Target, a DUF302 domain-containing protein from Rhodocyclales: MAGTGTRAADDIVVRELHPLAYADARAALLDAFVDEGLAPPAVSPFGDMLVRTAPDLGHRADFYGEAEIFSFCSAQVSGRMIAEDVRNIALCPMTVALYTLPSQPRTVFLATRPPALKSPAGEFARALLRRITGRTADNAGLTQ

Starting nanobody, numbered sequentially rather than by an antibody scheme: EVQLVESGGGLVQAGGSLRLSCVASGITLDPDNVAWYRQPPGNERDWVATIVEGEPVYADSVKGRFTVSRDNAKNTLYLQMNSLEPEDTATYYCWDWKRKIWGQGTLVTVSS

Predicted structure:
């Protein structure tokens, strides 16, 4: 499937968007949060953190071209999860990771880890994550 | 006052079928807020089925045997249960997550 990826074996789901510049994918993702009526996500600049810490910690800095993690809550989905089991607060917030690989600078990856809950709230959480990644592709002009 | 009332339970032989109804009163039924659960004797309530974005979704133990549907005109959610097994014996409930309301339940007994 051009422009899309498949779910990883360990419950990580990855969608590929190509050809696309990172900045355009980022804008499309932020628009997808707005489209869903969600509060702006918290953004963790993961790639910058790796570059900054690599000399001191002795690890590679070149895993990603750019990488950010977008953390968010949906009042409706979180409310469903808590109503089922208050311990499900540990599954909030949910995240979307947005990244490029140095070898593929015109491919942007969207990675999520949908909750594994076998419950109505789990199904709604998985559906929301699919909508966010799908709207991102739509907003980037990559679904036809 | 919002109420959920289940009906359609009874005694049935293994392999048989029943259709359960969940009628909402005091509000228009929103299938995204209402789910089917069941409580086997001596056990906790387990999720059975719900509708997500117009799509029925099911617990693994009932997939292929149970079907959820709705009738908006009657403000009713249905659970069609086919190929019933003794393990399906339980009290079946509707649950509205938003209002935190259970129905009274309807007992289904599946005899071998």

The site is mostly helical. The target presents R80 on one helix, P120, E123, F124 and R131 along another, and K118 and S119 in an adjoining loop. The nanobody meets it with all three CDRs and with framework residues Y37, W47 and D60. Every structure and binding outcome here is a computer prediction, not a measurement. Each candidate is compared with the parent, the best design so far.

## Candidate 1: position 97

The mutation is W to N at position 97, in CDR3, where the tryptophan rests against the target's G79 and R80. The variant is predicted to bind worse than the parent. It has no reliable placement, but a small polar amide plausibly cannot replace a broad ring.

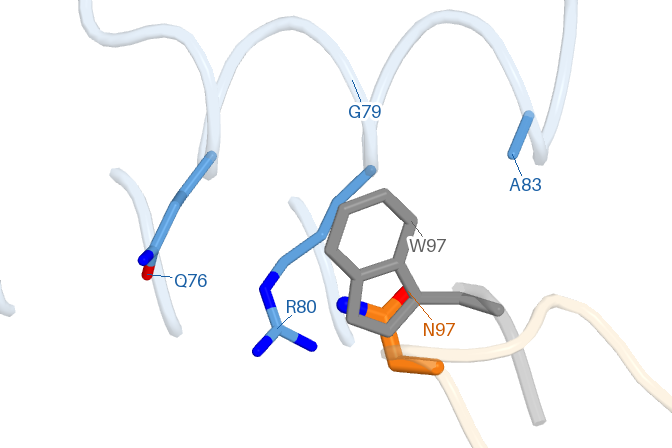
W to N at position 97, overlaid on the parent's pose near target G79 and R80, with the old side chain gray, the new one orange and target residues blue. The close-ups each come from a single predicted structure, whose polar contacts are dashed; the text goes by what most predictions agree on, which may be fewer bonds.

## Candidate 2: position 97

W to F at position 97 puts a smaller aromatic in place of the ring that meets target G79 and R80. Predicted binding drops, and the docking is uncertain. Keeping an aromatic is apparently not enough in this background.

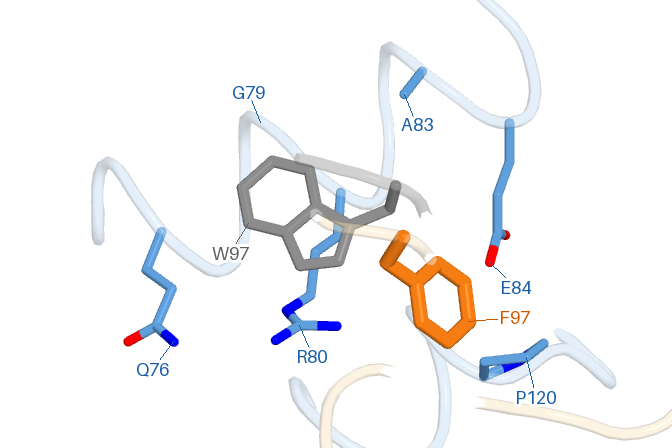
W to F at position 97, with target G79, R80 and P120.

## Candidate 3: positions 51, 57 and 97

This combines I to V at position 51, V to R at position 57 and W to Y at position 97. The isoleucine grazes target F124, the valine contacts E123, and the tryptophan meets G79 and R80. The modeled hold is looser than the parent's. With no dependable pose, the loss cannot be assigned to any one mutation.

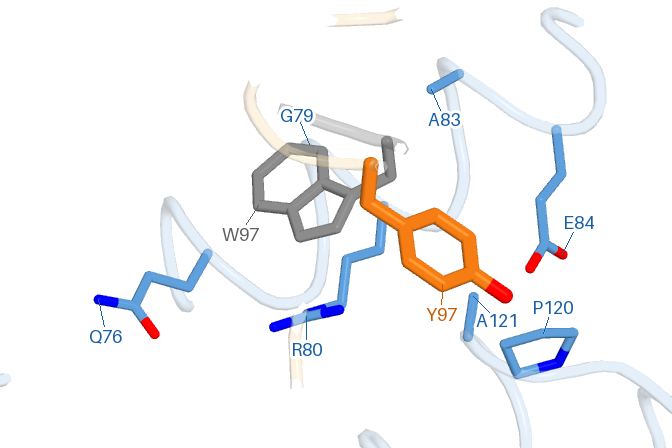
W to Y at position 97, overlaid on the parent's pose near target G79, R80 and P120.

## Candidate 4: position 98

K to D at position 98 reverses the charge of a CDR3 residue with no consistent target contact. The model suggests that this loosens binding. No convincing complex emerges, and the parent's contacts do not explain why.

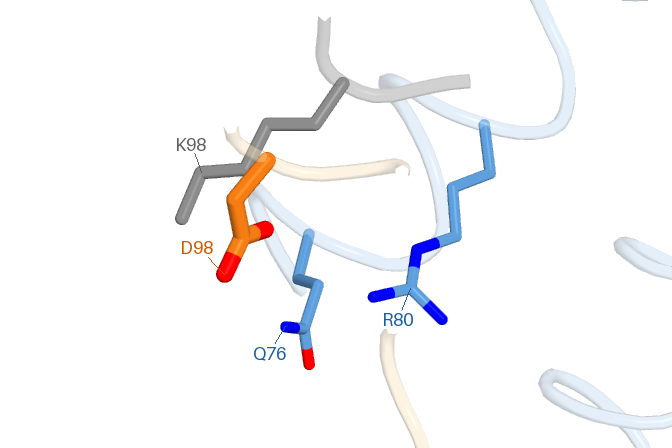
K to D at position 98, with target Q76 and R80.

## Candidate 5: positions 51, 53 and 97

Here I to V at position 51 and W to Y at position 97 join E to T at position 53. The parent's I51 brushes target F124, its W97 meets G79 and R80, and its E53 forms a salt bridge with R131. The variant is expected to fall short of the parent. Its placement is unresolved; threonine cannot keep the salt bridge, though the other mutations may matter too.

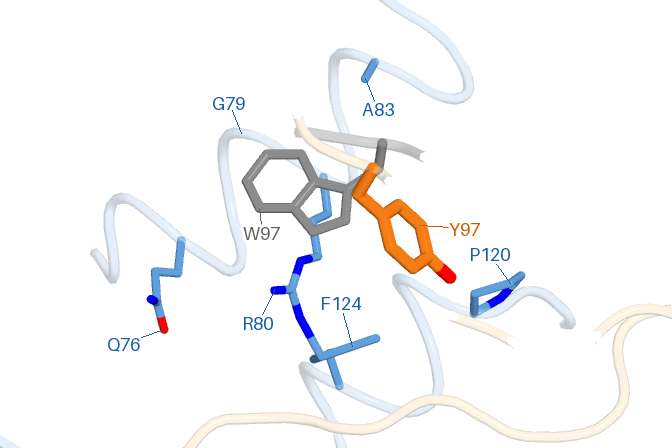
W to Y at position 97, with target G79, R80, P120 and F124.

## Candidate 6: position 57

V to Y at position 57 enlarges a CDR2 side chain that lies against target E123. The predicted advantage goes to the parent. The model cannot settle on a pose, but a bulky, rigid ring may be awkward beside that glutamate.

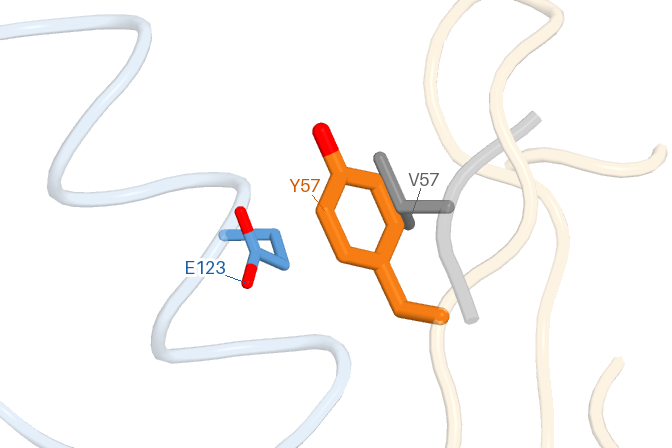
V to Y at position 57, with target E123.

## Candidate 7: position 52

V to A at position 52 trims the CDR2 residue nestled against target E123 and F124. The target is predicted to be bound less well than by the parent. The geometry is uncertain, but losing two methyl groups probably leaves the target's F124 less well covered.

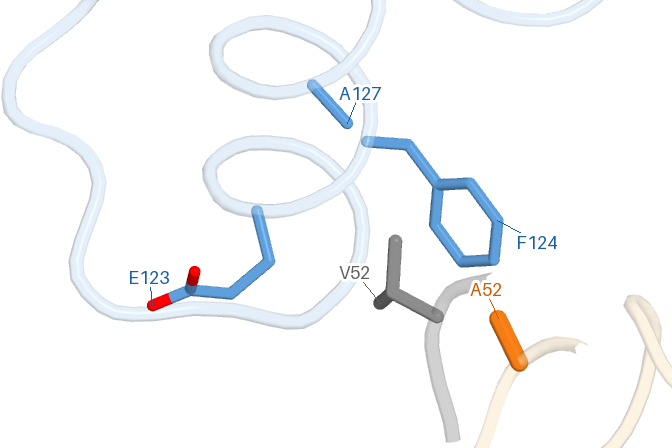
V to A at position 52, overlaid on the parent's pose near target E123, F124 and A127.

## Candidate 8: position 52

V to L at position 52 lengthens that same contact with target E123 and F124. Computed binding falls, again without a trustworthy pose. Since both smaller and larger side chains lose, valine's compact, branched shape seems to matter beyond its hydrophobicity.

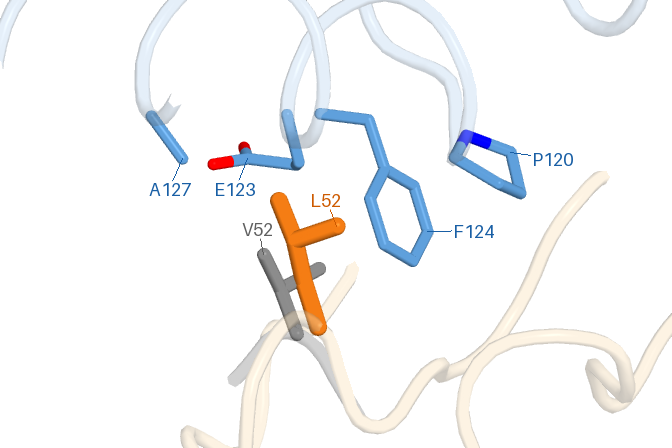
V to L at position 52, overlaid on the parent's pose near target P120, E123, F124 and A127.

## Candidate 9: positions 32, 52 and 57

The mutations are D to N at position 32, V to P at position 52 and V to G at position 57. In CDR1, D32 touches target F124 and makes a backbone hydrogen bond to R80; both valines contact target E123, and V52 also meets F124. The predicted grip is weaker than the parent's, with no clear docking. Proline and glycine could both disturb CDR2, but their effects are not separated from the CDR1 change.

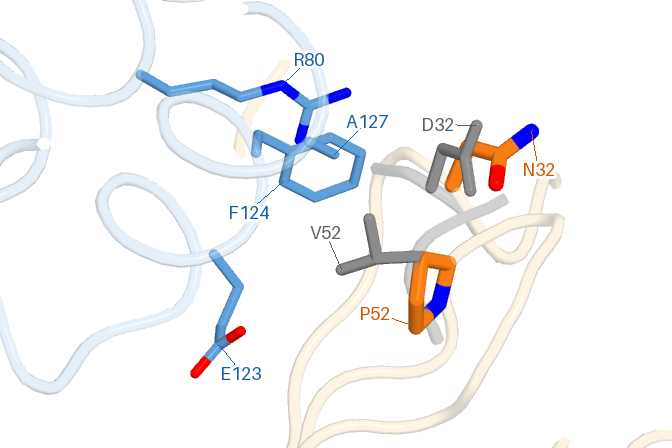
V to P at position 52 and D to N at position 32, overlaid on the parent's pose near target R80, E123 and F124.

## Candidate 10: positions 53, 57 and 97

This one carries E to D at position 53, V to K at position 57 and W to F at position 97. The old residues contact, respectively, target R131 through a salt bridge, E123, and G79 with R80. The modeled complex indicates tighter binding, and this becomes the parent.

D53 keeps the salt bridge to target R131. K57 lies against target E123, although near the like charge of R130. F97 now reaches target P120 and F124 as well as R80. Elsewhere, the binder's N33 gains contact with F124, D32 loses its hold on R80 and F124, and T50 leaves P120. The interface seems to have resettled, with the phenylalanine bridging both helices. That mutation lost on its own, so the credit belongs to the combination.

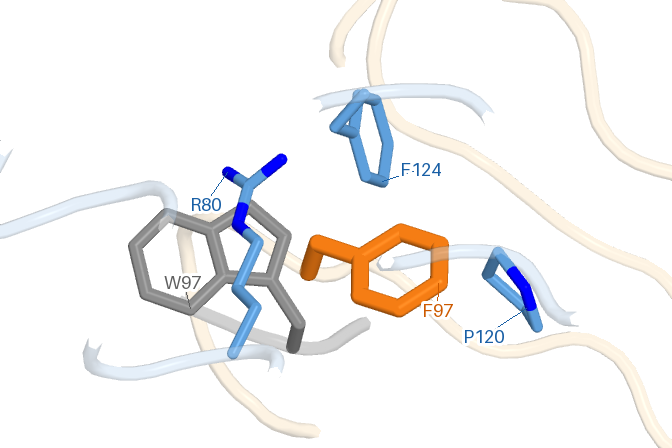
W to F at position 97, with the old binder overlaid on the new pose near target R80, P120 and F124.

## Candidate 11: position 33

N to P at position 33 replaces a CDR1 residue that hydrogen-bonds to target R80 and touches F124. The variant is expected to fall far short of the parent. No credible pose is found; proline cannot make that side-chain hydrogen bond and may also distort the loop.

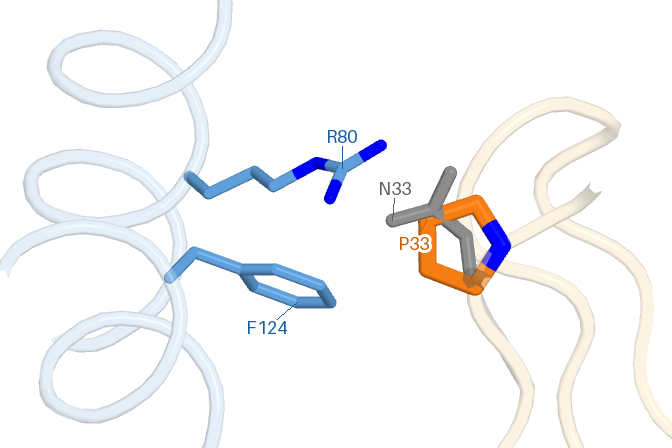
N to P at position 33, overlaid on the parent's pose near target R80 and F124.

## Candidate 12: positions 33, 57 and 97

N to F at position 33 comes with K to V at position 57 and F to Q at position 97. The asparagine contacts target R80 and F124, the lysine E123, and the phenylalanine R80, P120 and F124. The prediction favors the parent by a wide margin. The variant has no firm placement, and any of the three could be responsible, since a hydrogen bond, a charge and an aromatic contact are all at stake.

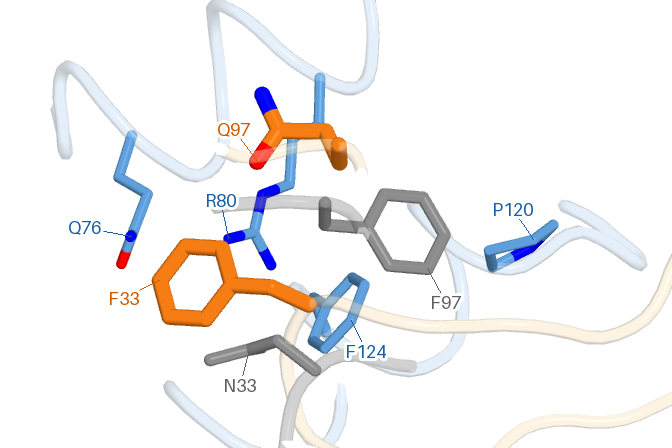
F to Q at position 97 and N to F at position 33, overlaid on the parent's pose near target R80, P120 and F124.

## Candidate 13: position 98

K to D at position 98 returns, now in a parent whose lysine just skims target R80. Binding is predicted to be better, and the mutation is carried forward. D98 forms a salt bridge with target R80, while the binder's N33 loses contact with F124. Replacing a like charge with an opposite one is the likely gain. The same mutation lost in the starting design, so it probably needs the resettled interface to bring it within reach of the arginine.

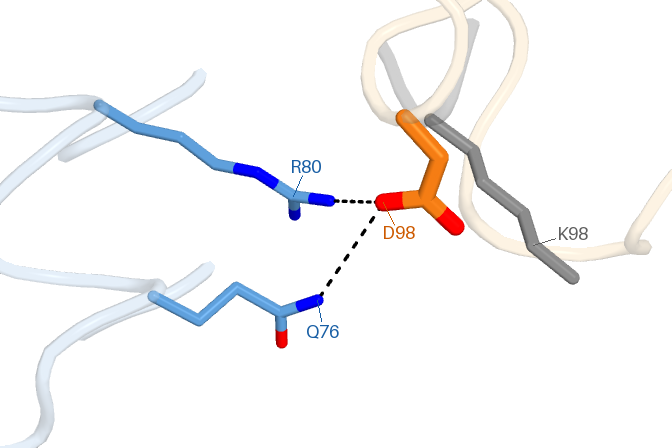
K to D at position 98, with target Q76 and R80.

## Candidate 14: positions 32, 53 and 98

The mutations are D to W at position 32, D to T at position 53 and D to G at position 98. The first aspartate only brushes target F124, while the others form salt bridges with R131 and R80, respectively. Predicted binding drops sharply, and the pose is undetermined. Removing both arginine partners is a plausible cause, although the added tryptophan may contribute.

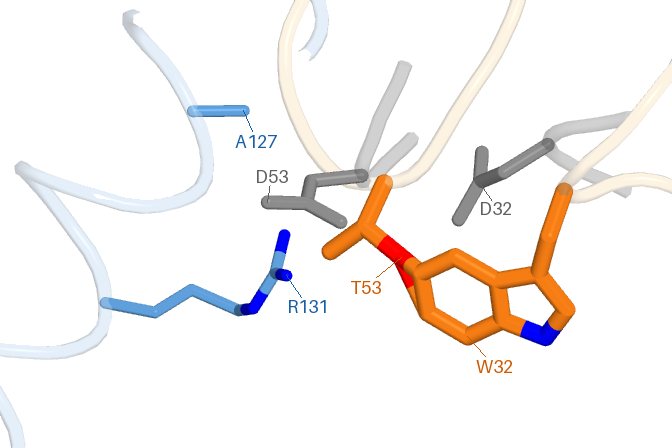
D to T at position 53 and D to W at position 32, overlaid on the parent's pose near target A127 and R131.

## Candidate 15: position 53

D to W at position 53 alters just the residue that lies against target R131 and pairs with its charge. The modeled hold is much looser than the parent's, with no reliable complex. Tryptophan removes the charge and adds bulk. Together with the threonine variants, this suggests that the position needs an acid.

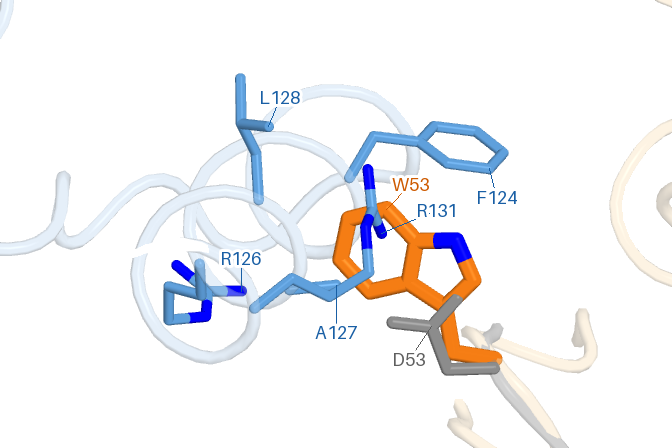
D to W at position 53, overlaid on the parent's pose near target F124, A127 and R131.

## Candidate 16: position 50

T to V at position 50 swaps a hydroxyl for a methyl on a CDR2 residue that now has no persistent target contact. The model suggests stronger binding, and the mutation is kept. V50 sits against target F124, and the binder's W47 gains packing against K118 and a hydrogen bond to its backbone. A salt bridge that the parent makes between K57 and target E123 is lost. A nonpolar side chain of the same shape probably suits the phenyl ring better.

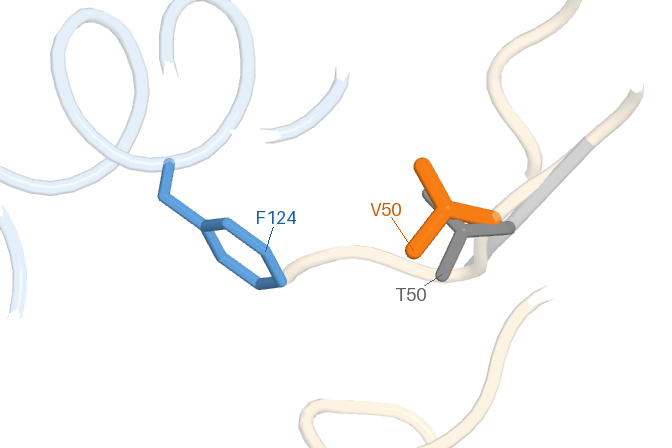
T to V at position 50, with target F124.

## What the target wants

The best design is candidate 16: EVQLVESGGGLVQAGGSLRLSCVASGITLDPDNVAWYRQPPGNERDWVAVIVDGEPKYADSVKGRFTVSRDNAKNTLYLQMNSLEPEDTATYYCWDFDRKIWGQGTLVTVSS

It carries T to V at position 50, E to D at 53, V to K at 57, W to F at 97 and K to D at 98. It is predicted to bind far better than the start, though confidence in its interface is only moderate.

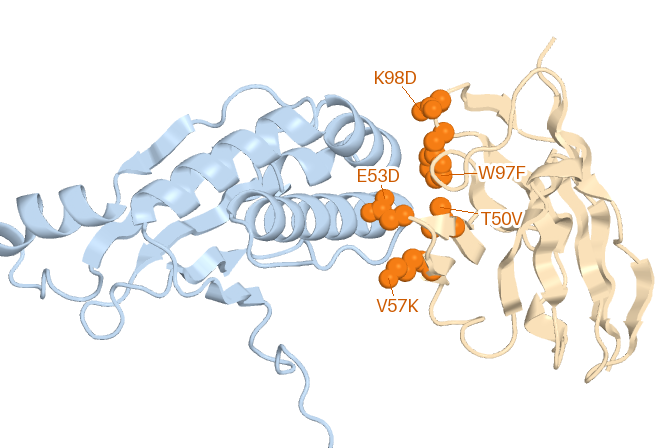
The whole final complex, with the target pale blue, the binder pale orange and the side chains that differ from the start as orange spheres.

The predictions favor a nonpolar center flanked by charge pairs. The binder's V50, V52 and F97 gather around target F124, with F97 also reaching P120 and R80. Acids at binder positions 53 and 98 pair with target R131 and R80. In the framework, W47 covers target K118 to P120 and D60 pairs with K118, though neither was varied. The binder's K57 lies against target E123, but its own contribution is not isolated and it remains close to R130.

The predictions argue against resizing the binder's V52, removing the acid at 53, or placing proline at 33, and, in the starting background, against tyrosine at 57 or asparagine at 97. They favor F97 and D98 only in context, since each loses when added alone to the starting design.